# Binder design against a DJ-1/PfpI family protein from Thermaceae

Target sequence: MGVLLTPGFLEAEAALALEVGRLLGWERFTLARGRTSLEGSAGAVWTPRYTFAARPQLDVLVVPGGGNMRKLGRDAAHQAWLAEVWEGLRAALGGANAALFWLEAGYLSSRPAAHPAAHAALRAAALEPVASPYLWQGKLCTTQGYLTLVEALLDWAGFSEEARGHLGLGGRPKAR

Starting minibinder sequence: SIAEALLESLGKDPSFSKETVNAVKKLKKRMTKINPDGAESIIILIIVLMIRENEKEQKKKKKS

Folding the sequences together gives this model.
Amino acid sequence: MGVLLTPGFLEAEAALALEVGRLLGWERFTLARGRTSLEGSAGAVWTPRYTFAARPQLDVLVVPGGGNMRKLGRDAAHQAWLAEVWEGLRAALGGANAALFWLEAGYLSSRPAAHPAAHAALRAAALEPVASPYLWQGKLCTTQGYLTLVEALLDWAGFSEEARGHLGLGGRPKAR
Amino acid sequence: SIAEALLESLGKDPSFSKETVNAVKKLKKRMTKINPDGAESIIILIIVLMIRENEKEQKKKKKS
Repeated sequence: MGVLLTPGFLEAEAALALEVGRLLGWERFTLARGRTSLEGSAGAVWTPRYTFAARPQLDVLVVPGGGNMRKLGRDAAHQAWLAEVWEGLRAALGGANAALFWLEAGYLSSRPAAHPAAHAALRAAALEPVASPYLWQGKLCTTQGYLTLVEALLDWAGFSEEARGHLGLGGRPKAR
Repeated sequence: SIAEALLESLGKDPSFSKETVNAVKKLKKRMTKINPDGAESIIILIIVLMIRENEKEQKKKKKS
């Protein structure tokens, strides 16, 4: 599982994704376009462990929300990288307003789940947000924020309230 | 545990959504079954975020 760091990312969503990956026994790491340290929305300065060019195999991608989602979805380097890795992904999940990243990068095909802060921009694009806590469109999952991102990760790993999963080592086939 | 006590307290507070508190209780049970050593810290972080979000909502109600 890789967690994408971007300028202005939500540290809480990145940290929760990493902690859920640790709970599940998944190999997990942070990555970004380059090795330069990035400041999150709460002022934390994180150095990405890997880059787009030099990274481990990526099967689960988590994109935290943040202050620059639309700009980064329009960024040619991020778009080229997503196109490069997309076929190898088993799942891609976004936090709070990360639906705007997916929209601008061209990966939304229908109405997403999203945090209220993203609703006006999604409506302007004729993509009225759904009320669902999270929503799968193929291998892409949109969420409403930190709580529903955690729920979506656990459900995808096959750890539902009524089911017992084996140790999740990334890439459980149960998409939701 | 600290997370369990906090969730019981939030469940009695009418300013918190019962649905949300119950969702977090269910997450705690699922995570504890997966790995009891890791579940507590994740749930406490979620609870801190819930409390901060609730404080913002209460301030909005007083302003409106």

All structures and binding outcomes here come from computed models of the complex, and none is measured.

## 1. I42Y and L49Y

Both mutations fall in the binder's third helix, where Ile42 packs against target Glu19, Val20 and Leu23, and Leu49 against target Ala12 and Tyr146. Predicted binding is much weaker than for the starting design, which remains the template. The model finds no reliable placement for the binder. Tyrosine adds bulk and a polar hydroxyl, which may crowd either site, but the two effects cannot be separated.

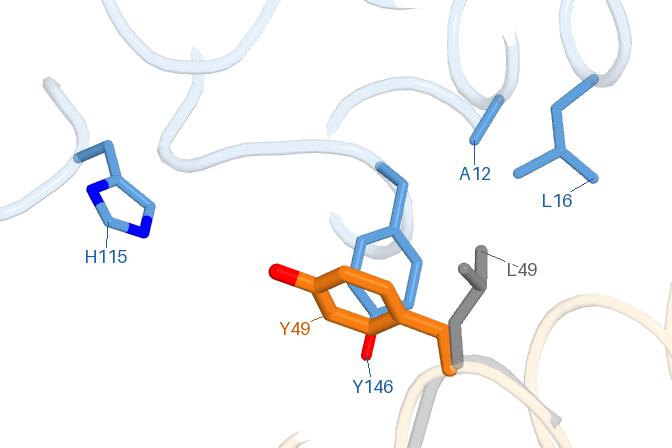
L49Y, overlaid on the template's pose near target Ala12, Leu16, His115 and Tyr146, with the old side chain gray, the new one orange and target residues blue. In every panel, a dashed line is a polar contact in that particular model; some don't hold up in repeat predictions, and the text doesn't count them.

## 2. L45F and E53R

Further along that helix, binder Leu45 rests on target Leu16, while binder Glu53 hydrogen-bonds to target Tyr146. The modelled interaction gets far weaker, and the binder's position becomes uncertain. A rigid phenyl ring may fit poorly against Leu16, and arginine cannot accept a hydrogen bond as glutamate does. Either could be responsible.

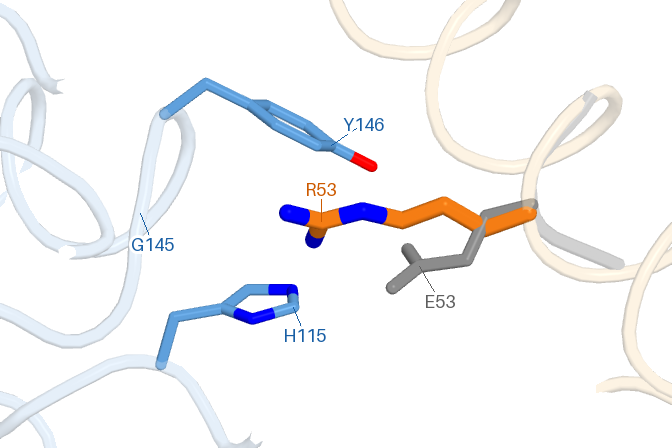
E53R, overlaid on the template's pose beside target His115, Gly145 and Tyr146.

## 3. L27A and L49V

Leu27, in the binder's second helix, packs against target Val150 and Glu151, and Leu49 contacts target Ala12 and Tyr146. With both shortened, predicted binding is much weaker and no dependable pose emerges. Alanine removes most of the nonpolar surface at 27, a plausible cause, though valine's shorter reach and poorer fit in helices may also contribute.

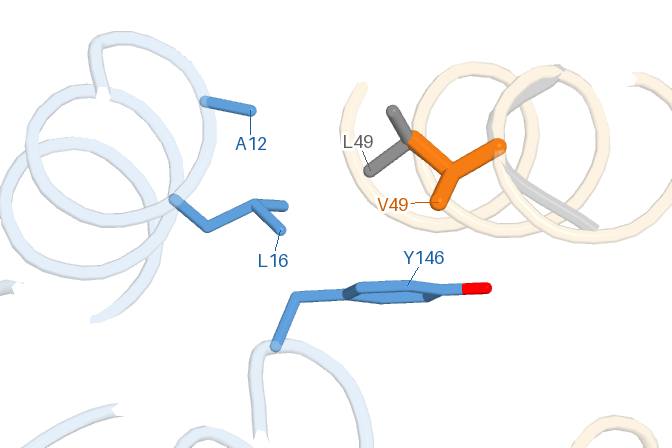
L49V, superimposed on the template's pose with target Ala12, Leu16 and Tyr146.

## 4. I34K

Binder Ile34, near the end of the second helix, lies against target Leu23 and Leu24. This single mutation makes the modelled interaction far weaker, leaving the binder without a clear docking position. The likely problem is a charged group on a leucine patch, where it would lose water without gaining an ionic partner.

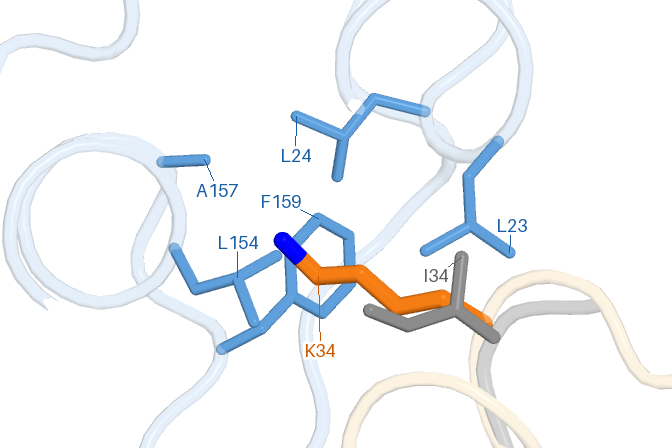
I34K, overlaid on the template's pose near target Leu23, Leu24, Leu154 and Phe159.

## 5. L27F and R30A

This design enlarges binder Leu27, which touches target Val150 and Glu151, and trims binder Arg30, which forms a salt bridge with target Asp155. Predicted binding is much weaker, and the arrangement of the complex is unresolved. Alanine cannot keep the salt bridge, and phenylalanine may be too bulky for its site, so both are suspects.

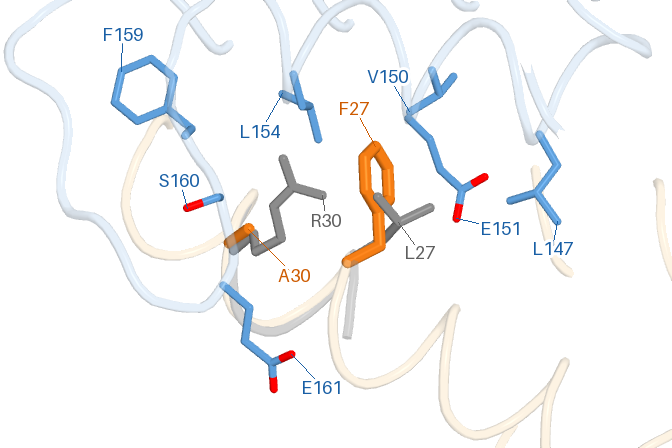
L27F and R30A, placed on the template's pose near target Leu147, Val150, Glu151 and Leu154.

## 6. I34L and L45P

In the template, Ile34 covers target Leu23 and Leu24, and Leu45 meets target Leu16. Here the modelled interaction gets far weaker, with no trustworthy pose. Proline is the more obvious suspect, since it interrupts backbone hydrogen bonding within the third helix and offers Leu16 less surface. Whether leucine alone would serve at 34 stays open.

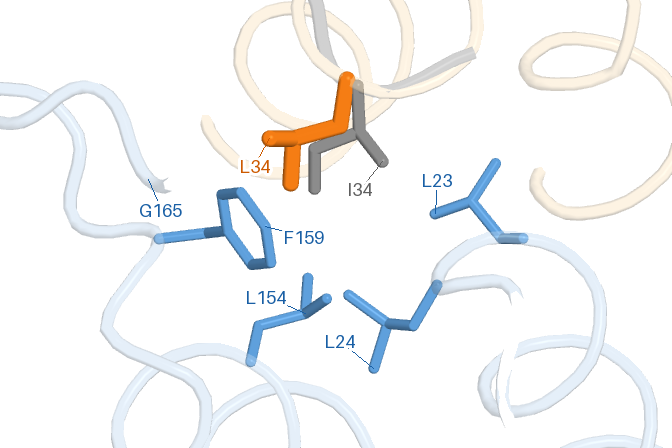
I34L, overlaid on the template's pose beside target Leu23, Leu24 and Leu154.

## 7. R30M and A39N

Binder Arg30 pairs with target Asp155, whereas Ala39, early in the binder's third helix, only grazes target Leu23. The result is much weaker predicted binding and a binder that the model cannot place reliably. Methionine retains length but lacks the charge for a salt bridge, and asparagine brings a larger, polar group toward a leucine. Both could plausibly cost something.

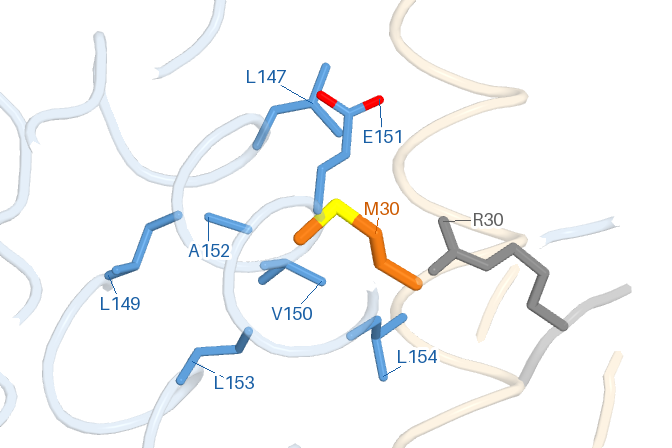
R30M, superimposed on the template's pose near target Val150, Glu151 and Leu154.

## 8. M50L

Met50, in the binder's third helix, takes part in a backbone hydrogen bond with target Tyr146. With leucine there, predicted binding is essentially unchanged, so the template keeps methionine. Leu50 preserves the bond and packs against Tyr146. Binder Leu49 also gains a backbone hydrogen bond with Tyr146, and binder Arg30 one to the backbone of target Leu154. These additions bring no clear benefit, and the position seems content with either helix-friendly nonpolar residue.

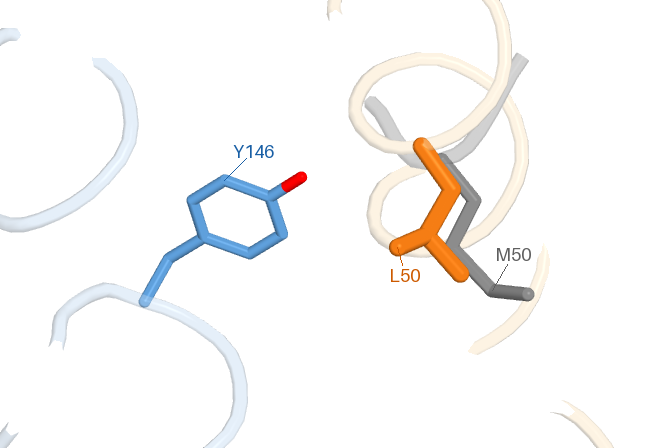
M50L beside target Tyr146.

## 9. R30I and L49N

These mutations replace binder Arg30, the partner of target Asp155, and binder Leu49, which lies on target Ala12 and Tyr146. The modelled interaction is far weaker, and no convincing pose remains. Isoleucine cannot form the salt bridge, while asparagine makes a nonpolar contact polar. This design alone cannot divide the blame, although every replacement of Arg30 so far has accompanied a large loss.

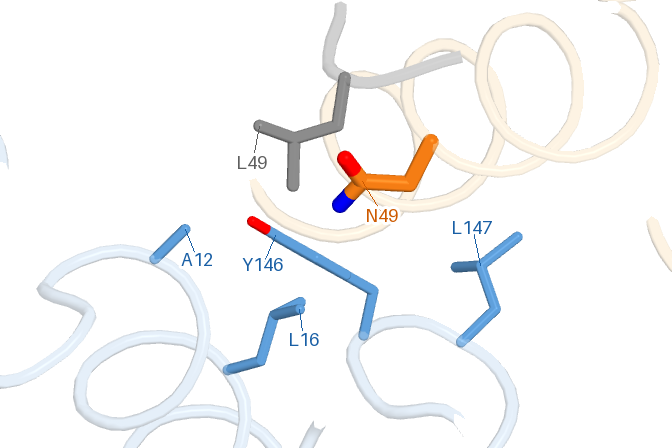
L49N with target Ala12, Leu16, Tyr146 and Leu147.

## 10. K26R and K29Q

Lys26 and Lys29 sit in the binder's second helix, and neither touches the target consistently. Predicted binding is stronger, and this design becomes the template. Arg26 and Gln29 make no lasting target contacts either, so the contacts do not explain the gain. An effect on helix stability or surface charge is possible, and neither mutation can be credited alone.

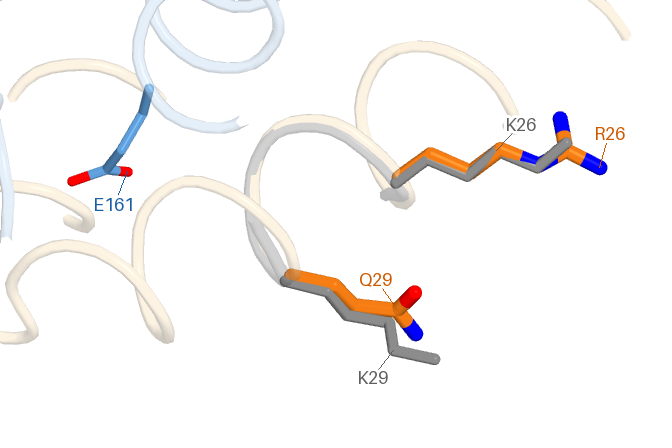
K26R and K29Q, shown with target Glu161.

## 11. R30A and E53K

This pair alters polar contacts on separate binder helices: Arg30 with target Asp155, and Glu53 with target Tyr146. Against the new template, predicted binding is much weaker, with the binder's placement in doubt. Alanine gives up the salt bridge and lysine replaces a hydrogen-bond acceptor with a donor, so the design may lose both anchors at once.

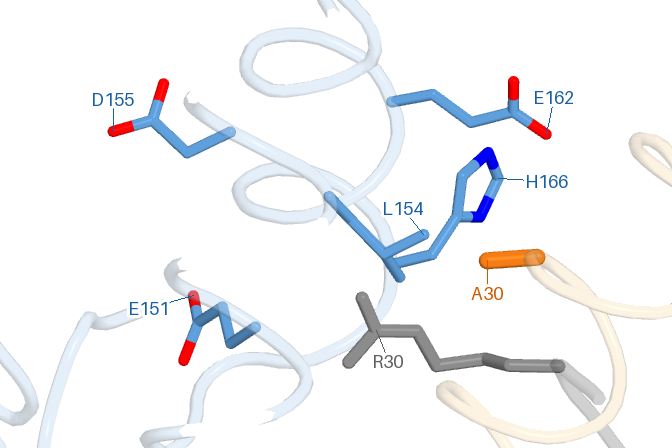
R30A near target Glu151, Leu154 and Asp155.

## 12. A23R

Binder Ala23 lies one helical turn before Leu27 and has no regular contact with the target. Arginine here makes the modelled interaction stronger, and the template now carries it along with Arg26 and Gln29. Binder Arg23 forms a salt bridge with target Glu151. Its long side chain probably helps by reaching a charge that alanine cannot, while leaving the existing packing in place.

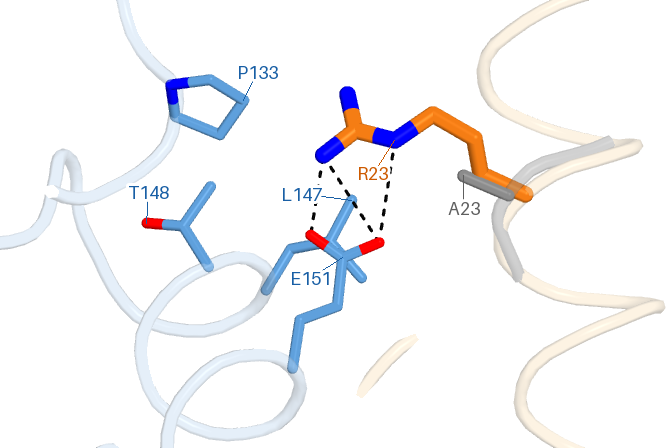
A23R among target Pro133, Leu147, Thr148 and Glu151.

## 13. A39D

Binder Ala39 makes only a glancing contact with target Leu23. When it becomes aspartate, predicted binding is far weaker and the model no longer settles on a pose. As with asparagine in design 7, a larger polar group may be unwelcome beside this leucine, or may disturb the binder's helix. Even a marginal contact can evidently be a sensitive position.

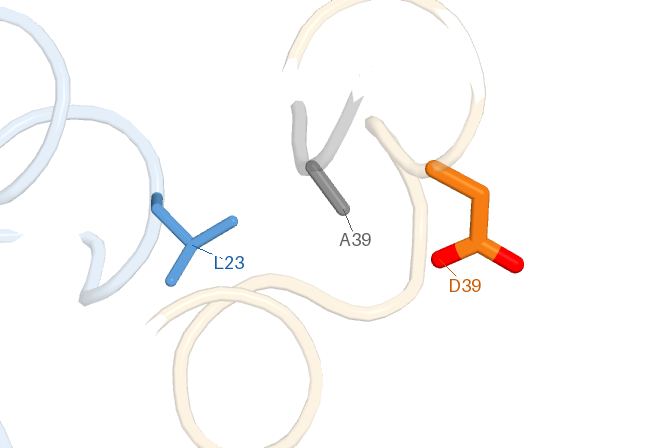
A39D, overlaid on the template's pose next to target Leu23.

## 14. G38Q and I46M

In the binder's third helix, Gly38 just brushes target Leu23, and Ile46 packs against target Leu16 and Val150. The modelled interaction stays about as strong, and neither mutation is kept.

Gln38 packs on target Leu23 and hydrogen-bonds to its backbone, while Met46 retains the old contacts and adds target Leu147. Elsewhere, binder Arg23 picks up target Pro133, but binder Ile34 loses target Leu24. Gains and losses may cancel, and more contacts need not mean a better design.

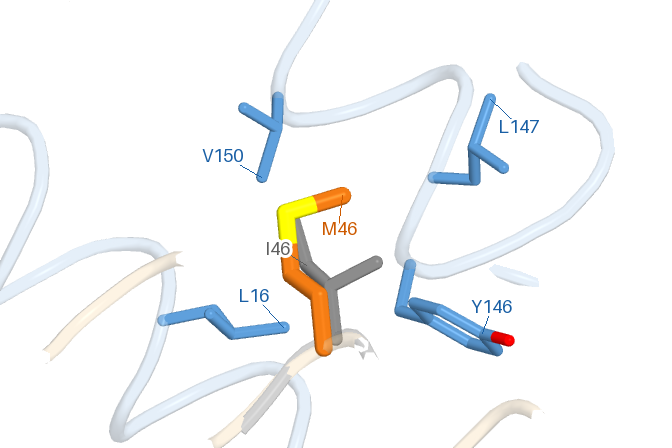
I46M with target Leu16, Tyr146, Leu147 and Val150.

## 15. K63A

Lys63, near the binder's C-terminus, has no persistent target contact. Predicted binding holds steady, and the template is unchanged. Ala63 also stays clear of the target, which probably explains why losing this charge matters so little.

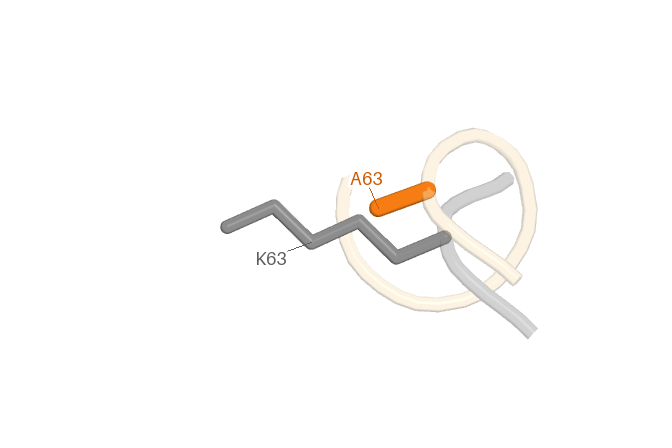
K63A, with no target residue close enough to show.

## 16. N35D and S41R

Asn35, in the loop between the binder's second and third helices, rests on target Leu23. Ser41, in the third helix, has no consistent partner. Together the mutations give stronger predicted binding, and both enter the template.

Asp35 still packs on target Leu23, and Arg41 forms a salt bridge with target Glu19, although it also approaches the like-charged target Arg22. Binder Ile46 gains contact with target Leu147, while binder Ile34 loses target Leu24. The new salt bridge is an attractive explanation, but no design separates it from the loop mutation.

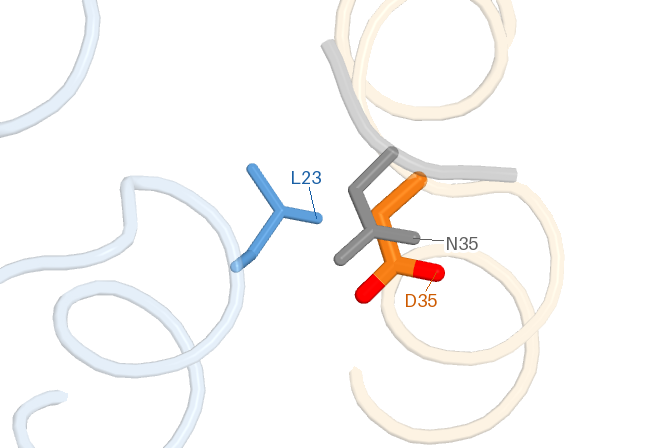
N35D beside target Leu23.

## 17. R23K and L27A

Binder Arg23 bridges to target Glu151, and binder Leu27 now packs against target Val150, Glu151 and Leu154. The modelled interaction gets far weaker.

Lys23 only skims target Pro133, Leu147 and Glu151, and Ala27 loses steady contact altogether. Binder Arg30 gains packing on target Leu154 and a hydrogen bond to its backbone, without making up the difference. Keeping a positive charge at 23 does not preserve the salt bridge here. The lost leucine packing probably matters too, since design 3 also contains L27A and fares similarly.

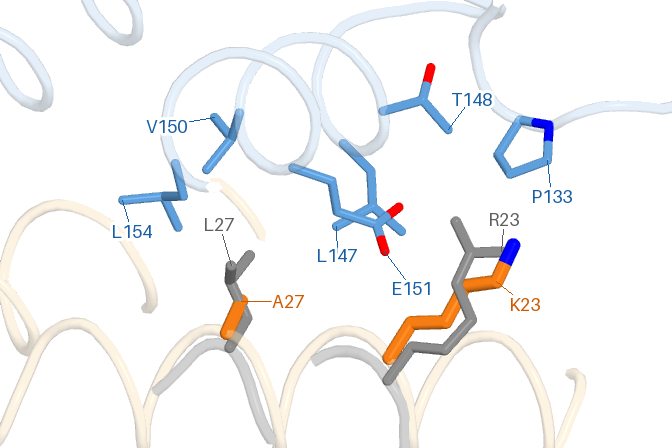
R23K and L27A near target Pro133, Leu147, Val150, Glu151 and Leu154.

## 18. L49N

Binder Leu49, which contacts target Ala12 and Tyr146, is now changed on its own. Predicted binding is about the same, so the template keeps leucine. Asn49 gives up Ala12 but packs against Tyr146 and makes a backbone hydrogen bond with it, perhaps an even trade. This points toward R30I as the main problem in design 9, although the template has changed since then.

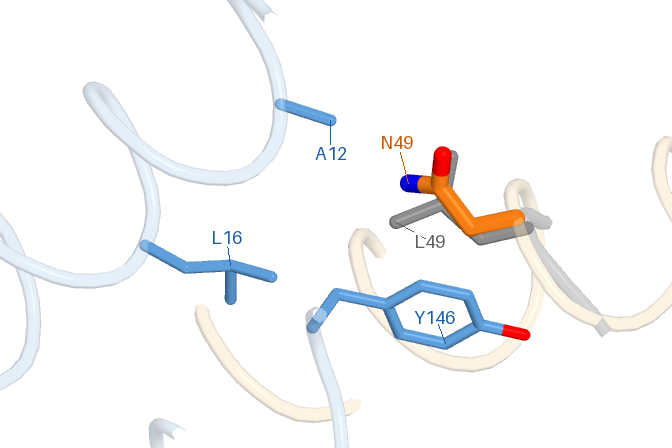
L49N with target Ala12, Leu16 and Tyr146.

## 19. R30P

Arg30 holds the salt bridge from the binder's second helix to target Asp155. With proline in its place, predicted binding is weaker, and the mutation is dropped. Pro30 has no stable target contact, and binder Glu53 loses its hydrogen bond to target Tyr146, though binder Arg23 gains packing on target Pro133.

The missing salt bridge and a strained helix could both contribute. The loss is smaller than in the earlier paired mutations at 30, perhaps because those carry a second change or because this template has additional salt bridges.

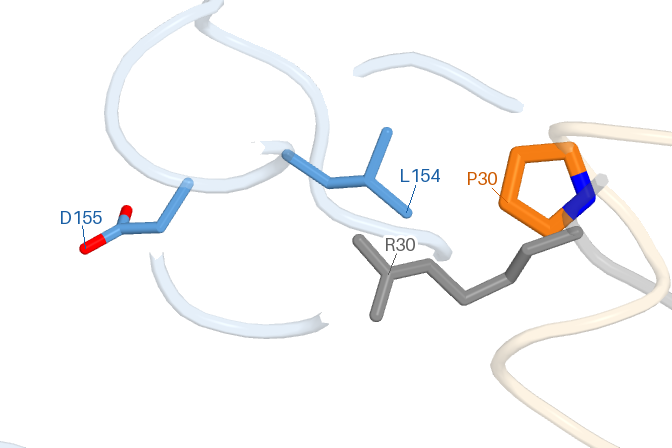
R30P near target Leu154 and Asp155.

## What the predictions favor

The best design overall is design 16, which combines A23R, K26R, K29Q, N35D and S41R. Its predicted binding is much stronger than that of the starting design, and its interface is modelled with confidence.

Final sequence: SIAEALLESLGKDPSFSKETVNRVKRLKQRMTKIDPDGAERIIILIIVLMIRENEKEQKKKKKS

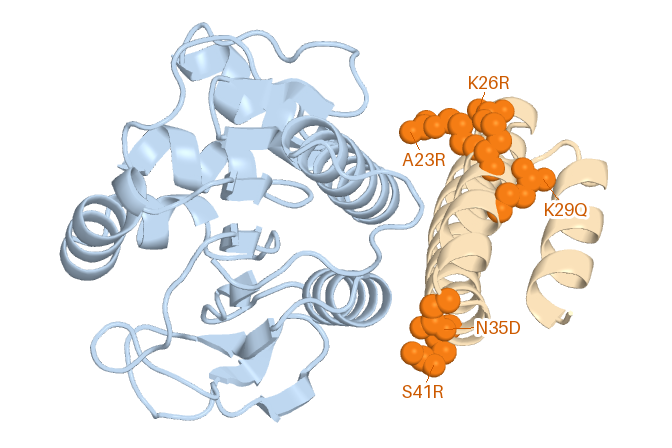
The final complex, with the target pale blue, the binder pale orange and side chains that differ from the start as orange spheres.

The predictions favor two binder helices laying aliphatic side chains across the target's helical surface. On the second helix, Val24 meets target Leu147, Leu27 covers target Val150, Glu151 and Leu154, and Met31 and Ile34 lie on target Leu23. On the third, Ile42 packs against target Glu19, Val20 and Leu23, Leu45 against target Leu16, and Ile46 against target Leu16, Tyr146, Leu147 and Val150. Binder Leu49, Met50 and Glu53 gather around target Tyr146, with Glu53 supplying a hydrogen bond.

Around this core, the models favor arginines that reach the target's acidic residues: binder Arg23 to Glu151, Arg30 to Asp155 and Arg41 to Glu19. Single mutations best support the arginines at 23 and 30. Binder Arg26 and Gln29 are worth keeping as a pair, though their benefit is unexplained. There is some latitude for asparagine at 49, leucine at 50, alanine at 63, and glutamine at 38 together with methionine at 46.

The clearest things to avoid are lysine at binder position 34 and aspartate at 39, both near target Leu23, and the loss of Arg30. Paired mutations also argue, less decisively, against aromatic rings at 27, 42, 45 or 49, alanine at 27, proline at 45 and a positive charge at 53.